The binder, a nanobody, covers a surface of the pyrroloquinoline quinone biosynthesis protein PqqD from Planctomycetota. Helices there present hydrophobic and small polar side chains, bordered by a strand and loops that carry acidic residues. All structures and binding effects described here are computed, and none of these binders has been made or tested.

Target sequence: MEINEDFVPATKECIELEELDDGCILYNTEKDEVHSLNITAASIWSCCDGKHSIKEIATIVEECFETRSKLVLEDVLIIVKDFIKKELLKP

Starting binder: EVQLVESGGGLVQPGGSLRLSCAASGFPFNIYWMSWVRQAPGKGLEWIGRILGLSYIDYNPSLESLVTISRDNSKNTLYLQMNSLRAEDTATYYCARGPFFRSSPGISGLDYWGQGTTVTVSS

The predicted pose of the binder on its target:
């Protein structure tokens, strides 16, 4: 599925989260699958609320990590595409 | 050892303004959801709002016109600006940390709380 910076991701309600020291574990209760997220991916996940676009999420990530990386938008796109591949987001 | 320490409370006249601070330590403050909550004497907890980063802010709709939440990540400090204060805003004000990477609006899932700072709005 092709998405761009205007895409507005929303997490499925069936995904449970367990916090770790350096990231989190997601459990998809419908598929009985476990996914591990690093700190960056977990931060993006917490912003996938159906209210913020990829572009807006990139701004929040820059604020959380106090970075001016030109690649933050691209990294958010890659990570959200991975969430879609893993069937973690609402249609 | 997560620590949250509120300050800036006190006595203020109706119509006045006050800025509360919350000094955070013992965790990576920048990446956490942070909330303000208050409790008026003899009442239950009332969620005020939450913030992630600098620009993702959710407010309790009944309080949105009265408060502004902000943070300074270089100082590990959360702020609550209150304006046009009324007697009913008399309460103990708490800062609280949300769940690590997922926060619902409201008080559910707030895992570490400060001791609170008391605001009294009175003539």
């Amino acid at each position: 599925m092709e998405i761009n910076e205007d895409f507005v991701p929303a997490t499925k309600e069936c995904i449970e989260l367990e916090e770790l020291d350096d990231g989190c574990i997601l459990y998809n209760t419908e598929k009985d699958e476990v996914h591990s997220l690093n700190i960056t991916a977990a931060s993006i996940w917490s912003c996938c609320d159906g209210k913020h676009s990829i572009k807006e999420i990139a701004t929040i990530v820059e604020e959380c990590f106090e970075t001016r990386s030109k690649l933050v938008l691209e990294d958010v796109l890659i990570i959200v595409k991975d969430f879609i591949k893993k069937e973690l987001l609402k249609p | 050892e997560v620590q949250l320490v509120e300050s800036g409370g006190g006595l203020v006249q109706p119509g006045g303004s006050l800025r509360l601070s919350c000094a955070a330590s013992g965790f990576p403050f920048n990446i956490y959801w942070m909330s303000w909550v208050r409790q008026a004497p003899g009442k239950g907890l009332e969620w005020i709002g939450r913030i992630l980063g600098l620009s993702y802010i959710d407010y309790n709709p009944s309080l949105e016109s009265l408060v502004t939440i902000s943070r300074d990540n270089s100082k590990n400090t959360l702020y609550l600006q209150m304006n046009s204060l009324r007697a009913e805003d008399t309460a103990t004000y708490y800062c609280a940390r949300g769940p690590f990477f997922r926060s619902s609006p409201g008080i559910s899932g707030l895992d570490y709380w400060g001791q609170g700072t008391t605001v009294t709005v009175s003539s």

Numbering runs sequentially along each chain and follows no antibody scheme. The binder's CDR1 and CDR2 sit around the target's helical residues I60, E63 and C64, while CDR3 reaches L17 and E19 on the strand. Each design is built from, and compared with, the best so far, called the incumbent.

## Design 1: G53R

The binder carrying G53R is predicted to underperform the starting incumbent by a wide margin. G53 in CDR2 only grazes the target's E63 and C64, and with arginine the binder cannot be placed reliably. The long side chain may fit poorly or disturb the loop.

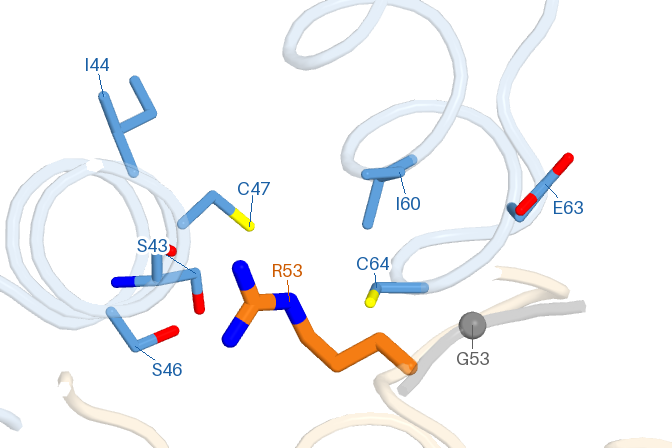
G53R laid onto the earlier pose near I60, E63 and C64, with the old residue gray, the new one orange and the target's residues blue. In every panel, a dashed line is a polar contact in that particular model; the text goes by what most predictions agree on, which may be fewer bonds.

## Design 2: N30I

The N30I variant, set against the incumbent, is a far weaker binder in the prediction. N30 in CDR1 lies at the edge of the target's C64 and E66. Isoleucine yields no dependable complex, perhaps because a branched, nonpolar side chain suits this polar rim poorly.

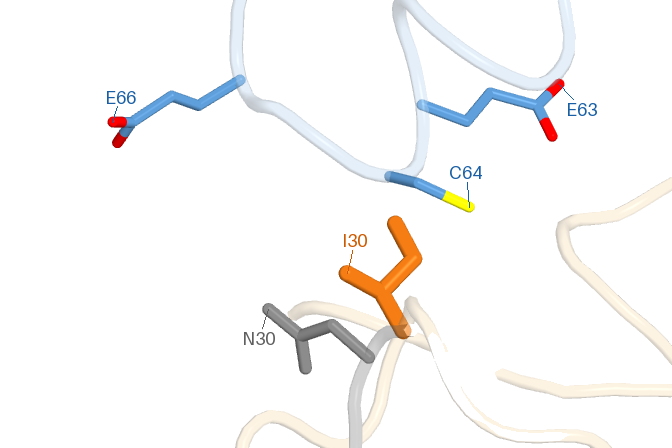
N30I beside target residues E63, C64 and E66.

## Design 3: L52S+F101Y

With L52S+F101Y, the binder's modelled hold loosens sharply. L52 in CDR2 rests against the target's I60 and C64, and F101 in CDR3 against L17, but the variant has no well-defined placement. Both substitutions add polarity at hydrophobic contacts, and either could be responsible.

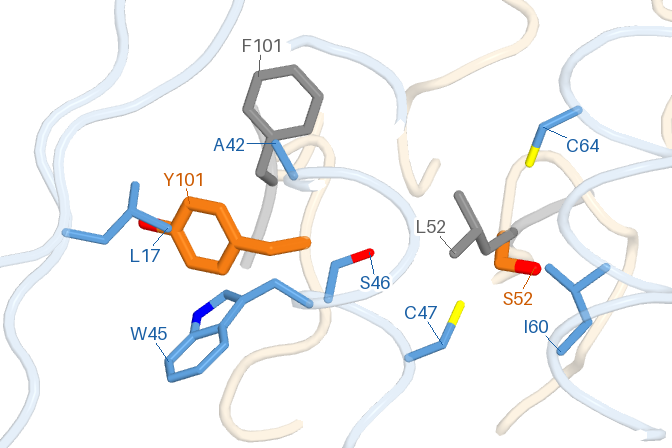
L52S+F101Y laid onto the earlier pose, with target residues L17, A42, I60 and C64.

## Design 4: G53L

Bottom line on G53L: much poorer predicted binding. Glycine's faint contact with the target's E63 and C64 again gives way to an uncertain complex. Leucine is neutral, so charge alone is unlikely to explain both results at this position.

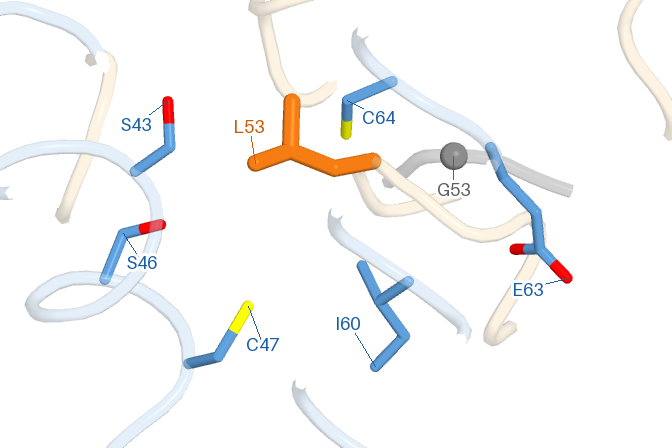
G53L laid onto the earlier pose near target residues I60, E63 and C64.

## Design 5: F100H

The binder carrying F100H is expected to roughly match the incumbent. Histidine keeps this CDR3 position's backbone hydrogen bond to the target's E19 but loses phenylalanine's packing against E19 and G23. That packing appears dispensable here, and the starting design stays.

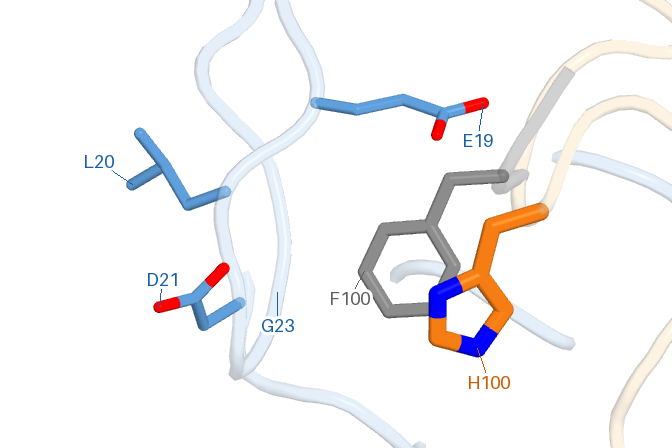
F100H beside target residues E19 and G23.

## Design 6: F100R

The F100R variant is predicted to be a stronger binder and becomes the incumbent. Arginine keeps the backbone bond to the target's E19 and trades ring packing for hydrogen bonds to the backbone of L20 and D21. A long, positive hydrogen-bond donor plausibly suits this acidic stretch. The binder's S103 also gains contact with the target's S46.

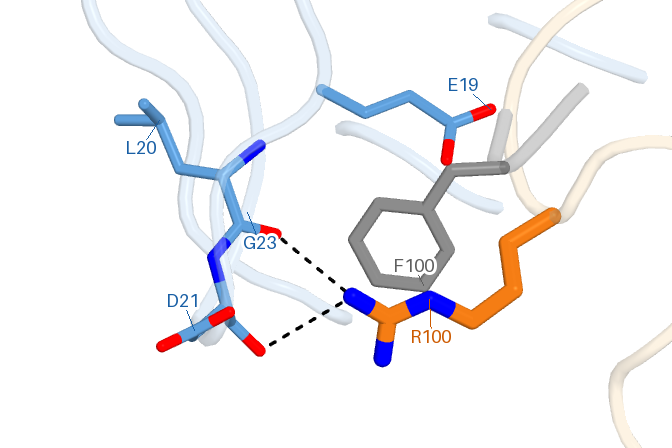
F100R with target residues E19, L20 and D21.

## Design 7: F101M

With F101M, the computed hold on the target loosens. In the incumbent, F101 lies among the target's L17, E19, G23, A42 and S43. Methionine exchanges S43 for C24 and adds a backbone hydrogen bond to E19, while the binder's S103 leaves the target's S46. A flexible chain may fill this site less well than a rigid ring.

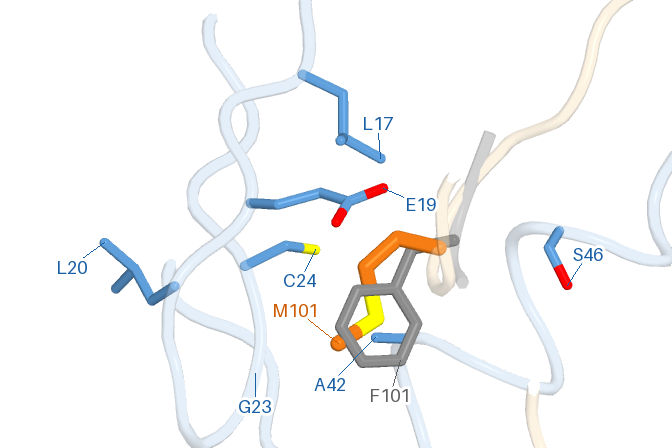
F101M among target residues L17, E19, G23, C24 and A42.

## Design 8: L52F

Bottom line on L52F: predicted binding essentially unaffected. Phenylalanine retains leucine's contacts with the target's I60 and C64 and also reaches C47. The patch seems to accept a larger hydrophobic group without rewarding it, and leucine stays.

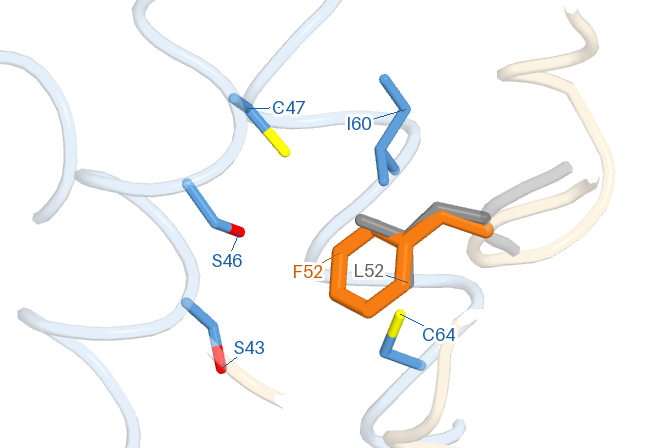
L52F against target residues C47, I60 and C64.

## Design 9: I31D

The binder carrying I31D is predicted to underperform the incumbent. I31 in CDR1 leans on the target's C64 and F65. Aspartate keeps F65 and forms a salt bridge with R68 but loses C64, and the binder's R100 loses its bond to the target's L20. The new charge pair apparently does not repay those losses.

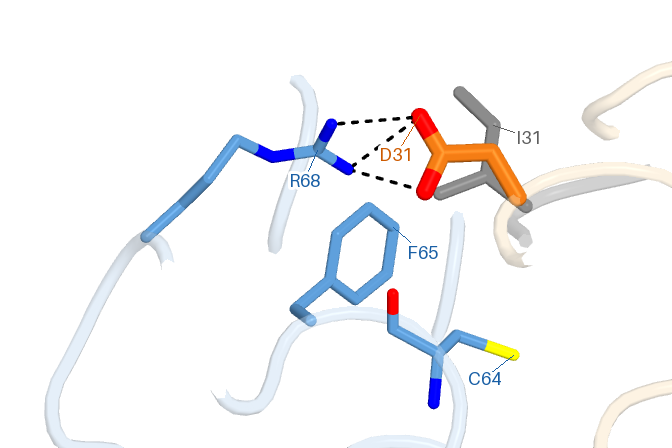
I31D with target residues C64, F65 and R68.

## Design 10: N30S+S103R

The N30S+S103R variant is modelled as a far stronger binder, and both substitutions carry forward. Where N30 made only glancing contact, S30 hydrogen-bonds to the backbone of the target's C64 and sits against E66. In CDR3, R103 replaces serine's packing against the target's S46 with a hydrogen bond to its backbone, and lies against the acidic D49. Both changes look chemically helpful, but their contributions cannot be separated.

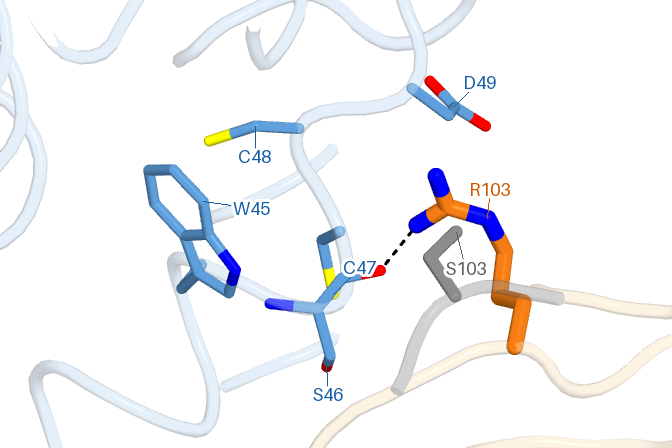
S103R near target residues S46 and D49.

## Design 11: R103W

With R103W, the predicted hold loosens greatly. Tryptophan touches the target's S46 but gives up arginine's backbone-directed hydrogen bond and its contact with D49. This suggests that a flexible, positive donor suits the spot better than a bulky ring.

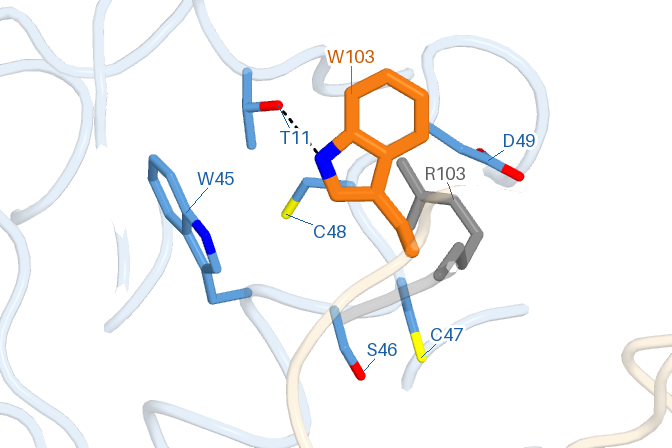
R103W near target residues W45, S46 and D49.

## Design 12: S55E+Y56L

Bottom line on S55E+Y56L: poorer computed binding. In CDR2, position 55 exchanges its hydrogen bonds to the target's E63 for a backbone bond to H52 and contact with I60. Position 56 keeps the target's C47 and I60 and gains F65, but loses H52 and the hydrogen bond to D49.

The binder also shifts, pulling its S30 and I31 off the target's C64 and bringing its D58 near the like-charged target residue D49. Neither substitution can be blamed alone.

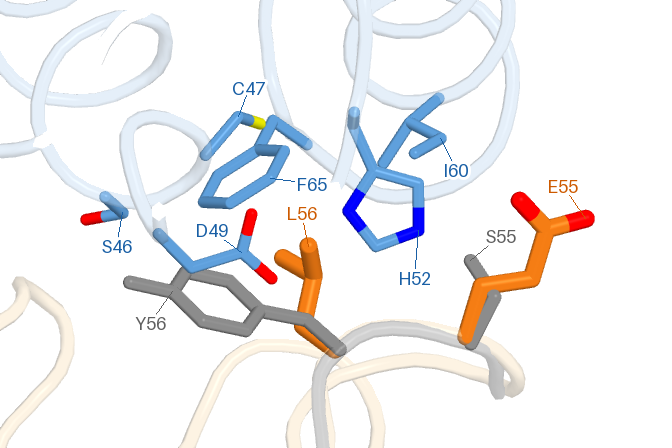
S55E+Y56L with the old binder laid onto the new pose, near target residues D49, H52, I60 and F65.

## Design 13: F101H

The binder carrying F101H is expected to fall far short of the incumbent. Phenylalanine spans the target's strand and helix, from L17 and E19 to I39, A42 and S43, whereas histidine leaves the binding geometry unresolved. Taken with the methionine result, this suggests a need for both ring shape and hydrophobicity.

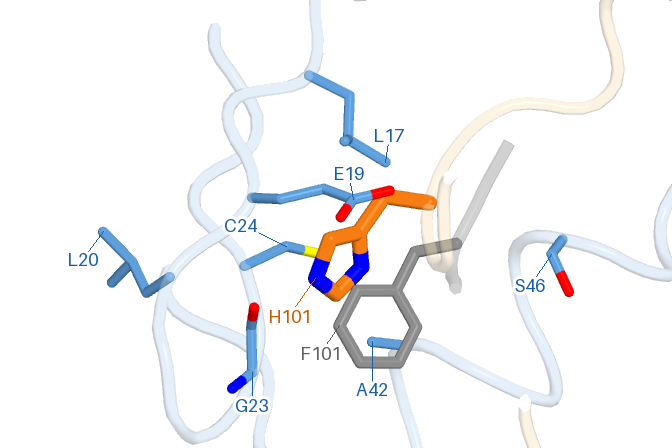
F101H laid onto the earlier pose among target residues L17, E19, G23 and A42.

## Design 14: W33F

The W33F variant is a stronger binder by prediction and becomes the incumbent. W33 in CDR1 only brushes the target's S46, and phenylalanine makes no persistent contact, so direct interactions do not explain the gain.

The smaller ring may let CDR3 resettle. The binder's R100 gains packing with the target's E19, F101 with C24, and R102 gains a hydrogen bond to T11. In exchange, R100 and F101 lose their backbone bonds to E19, and F101 leaves the target's I39.

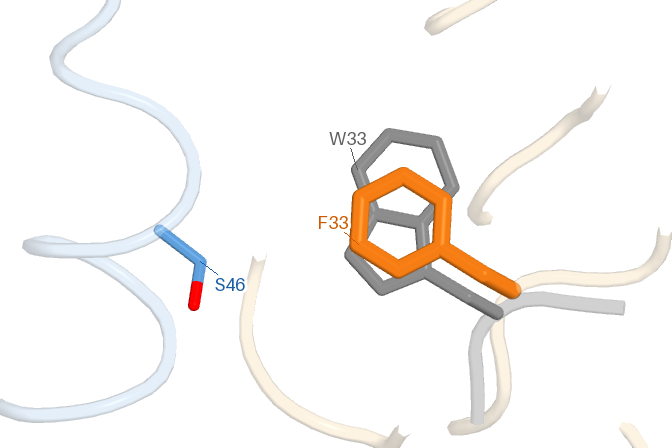
W33F near target residue S46.

## Design 15: R100F

With R100F, the modelled hold loosens. Arginine now forms a salt bridge with the target's E19 as well as bonds to the L20 and D21 backbone. Phenylalanine offers only packing against E19, G23 and A42, and the neighboring binder residue F101 loses the target's G23, C24 and A42. The reversal supports the value of arginine's polar contacts.

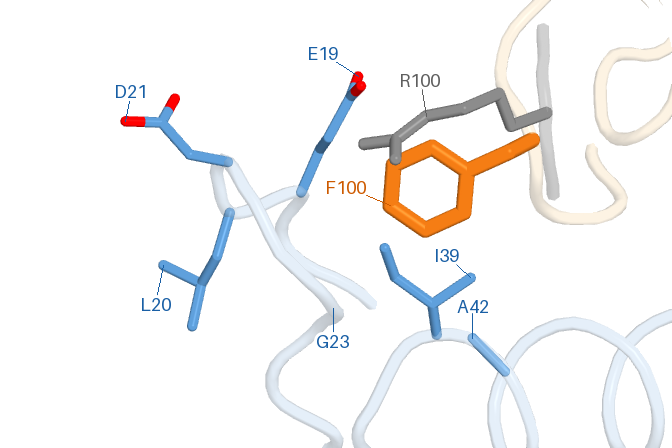
R100F with target residues E19, L20, D21, G23 and A42.

## Design 16: Y56F

Bottom line on Y56F: about the same predicted binding. The ring still lies against the target's C47, H52 and I60, and simple contact replaces the hydrogen bond to D49, which the binder's like-charged D58 now approaches. The hydroxyl seems to add little, though the incumbent keeps tyrosine.

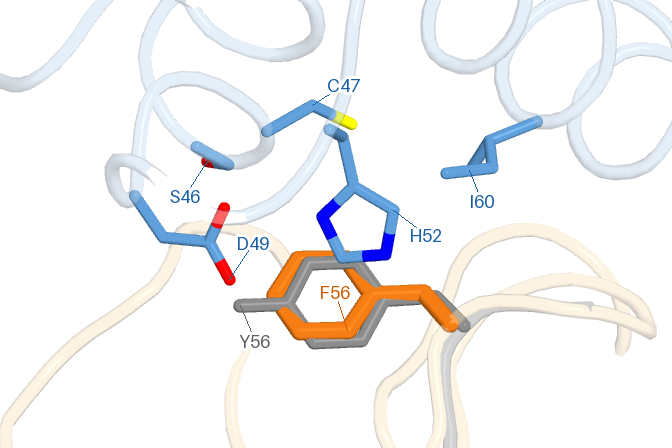
Y56F among target residues C47, D49, H52 and I60.

## Design 17: G53H

The binder carrying G53H is computed to roughly match the incumbent, so glycine stays. Where glycine hardly engages the target, histidine contacts I60 and E63 and hydrogen-bonds to E63. The binder's S55 and Y56 gain bonds to the target's H52 and S46, respectively, while S30 loses contact with E66, L52 loses I60, and L54 loses its backbone bond to E63.

These gains and losses seem to cancel. Size alone may therefore not explain the arginine and leucine results, although those come from a different incumbent.

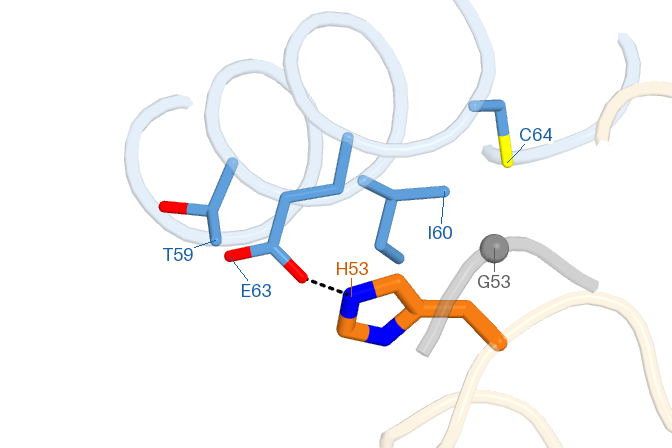
G53H beside target residues I60, E63 and C64.

## Design 18: R100V

The R100V variant, set against the incumbent, is predicted to be a far weaker binder. Valine only skims the target's E19, I39 and S46, forfeiting the E19 salt bridge and the bonds to L20 and D21, and the binder's F101 loses the target's S43. It is probably too short to supply either arginine's polar contacts or a ring's surface.

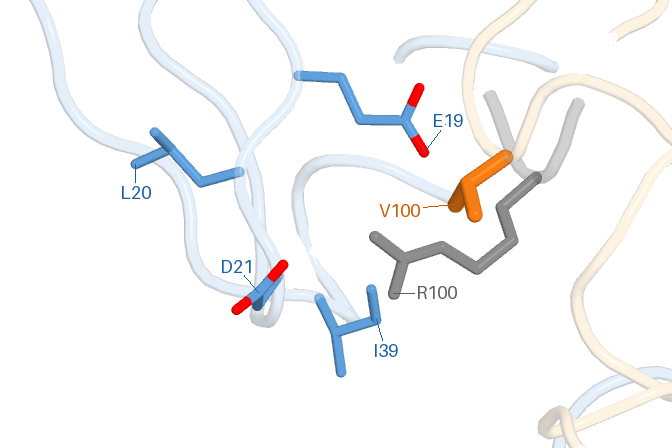
R100V near target residues E19, L20, D21 and I39.

## The final design

The best design carries N30S+W33F+F100R+S103R. It is predicted to bind far better than the start, and its interface is modelled with confidence.

Final binder: EVQLVESGGGLVQPGGSLRLSCAASGFPFSIYFMSWVRQAPGKGLEWIGRILGLSYIDYNPSLESLVTISRDNSKNTLYLQMNSLRAEDTATYYCARGPRFRRSPGISGLDYWGQGTTVTVSS

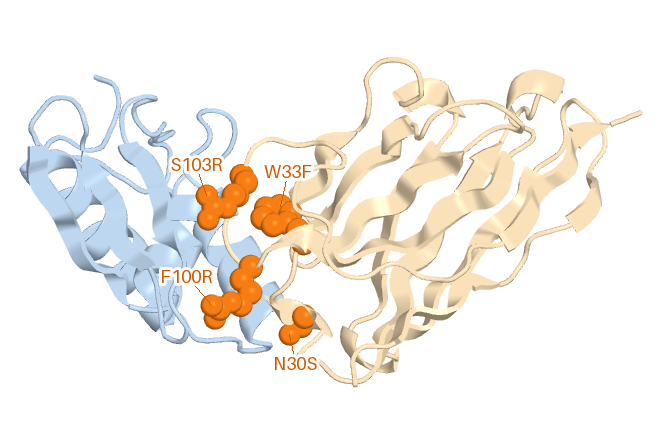
The whole final complex, with the target pale blue, the binder pale orange and the side chains that differ from the start as orange spheres.

## What this target wants

In CDR3, the predictions favor arginine at 100, facing the target's E19 to D21, and phenylalanine at 101, between the target's L17 and A42. They also favor arginine over tryptophan at 103, although in the final model it is the binder's R102 that engages the target's S46 and D49, along with T11 and C48.

In CDR1 and CDR2, they favor hydrophobic side chains against the target's I60, C64 and F65: isoleucine at 31, leucine or phenylalanine at 52, and tyrosine or phenylalanine at 56. The binder's L54 and S55 supply hydrogen bonds to the target's E63. Phenylalanine is preferred to tryptophan at 33, and serine at 30 is favored in combination with R103.

The predictions argue against isoleucine at binder position 30, aspartate at 31, arginine or leucine at 53, valine or a ring in place of R100, and methionine or histidine at 101. They also disfavor L52S+F101Y and S55E+Y56L, each assessed only as a pair.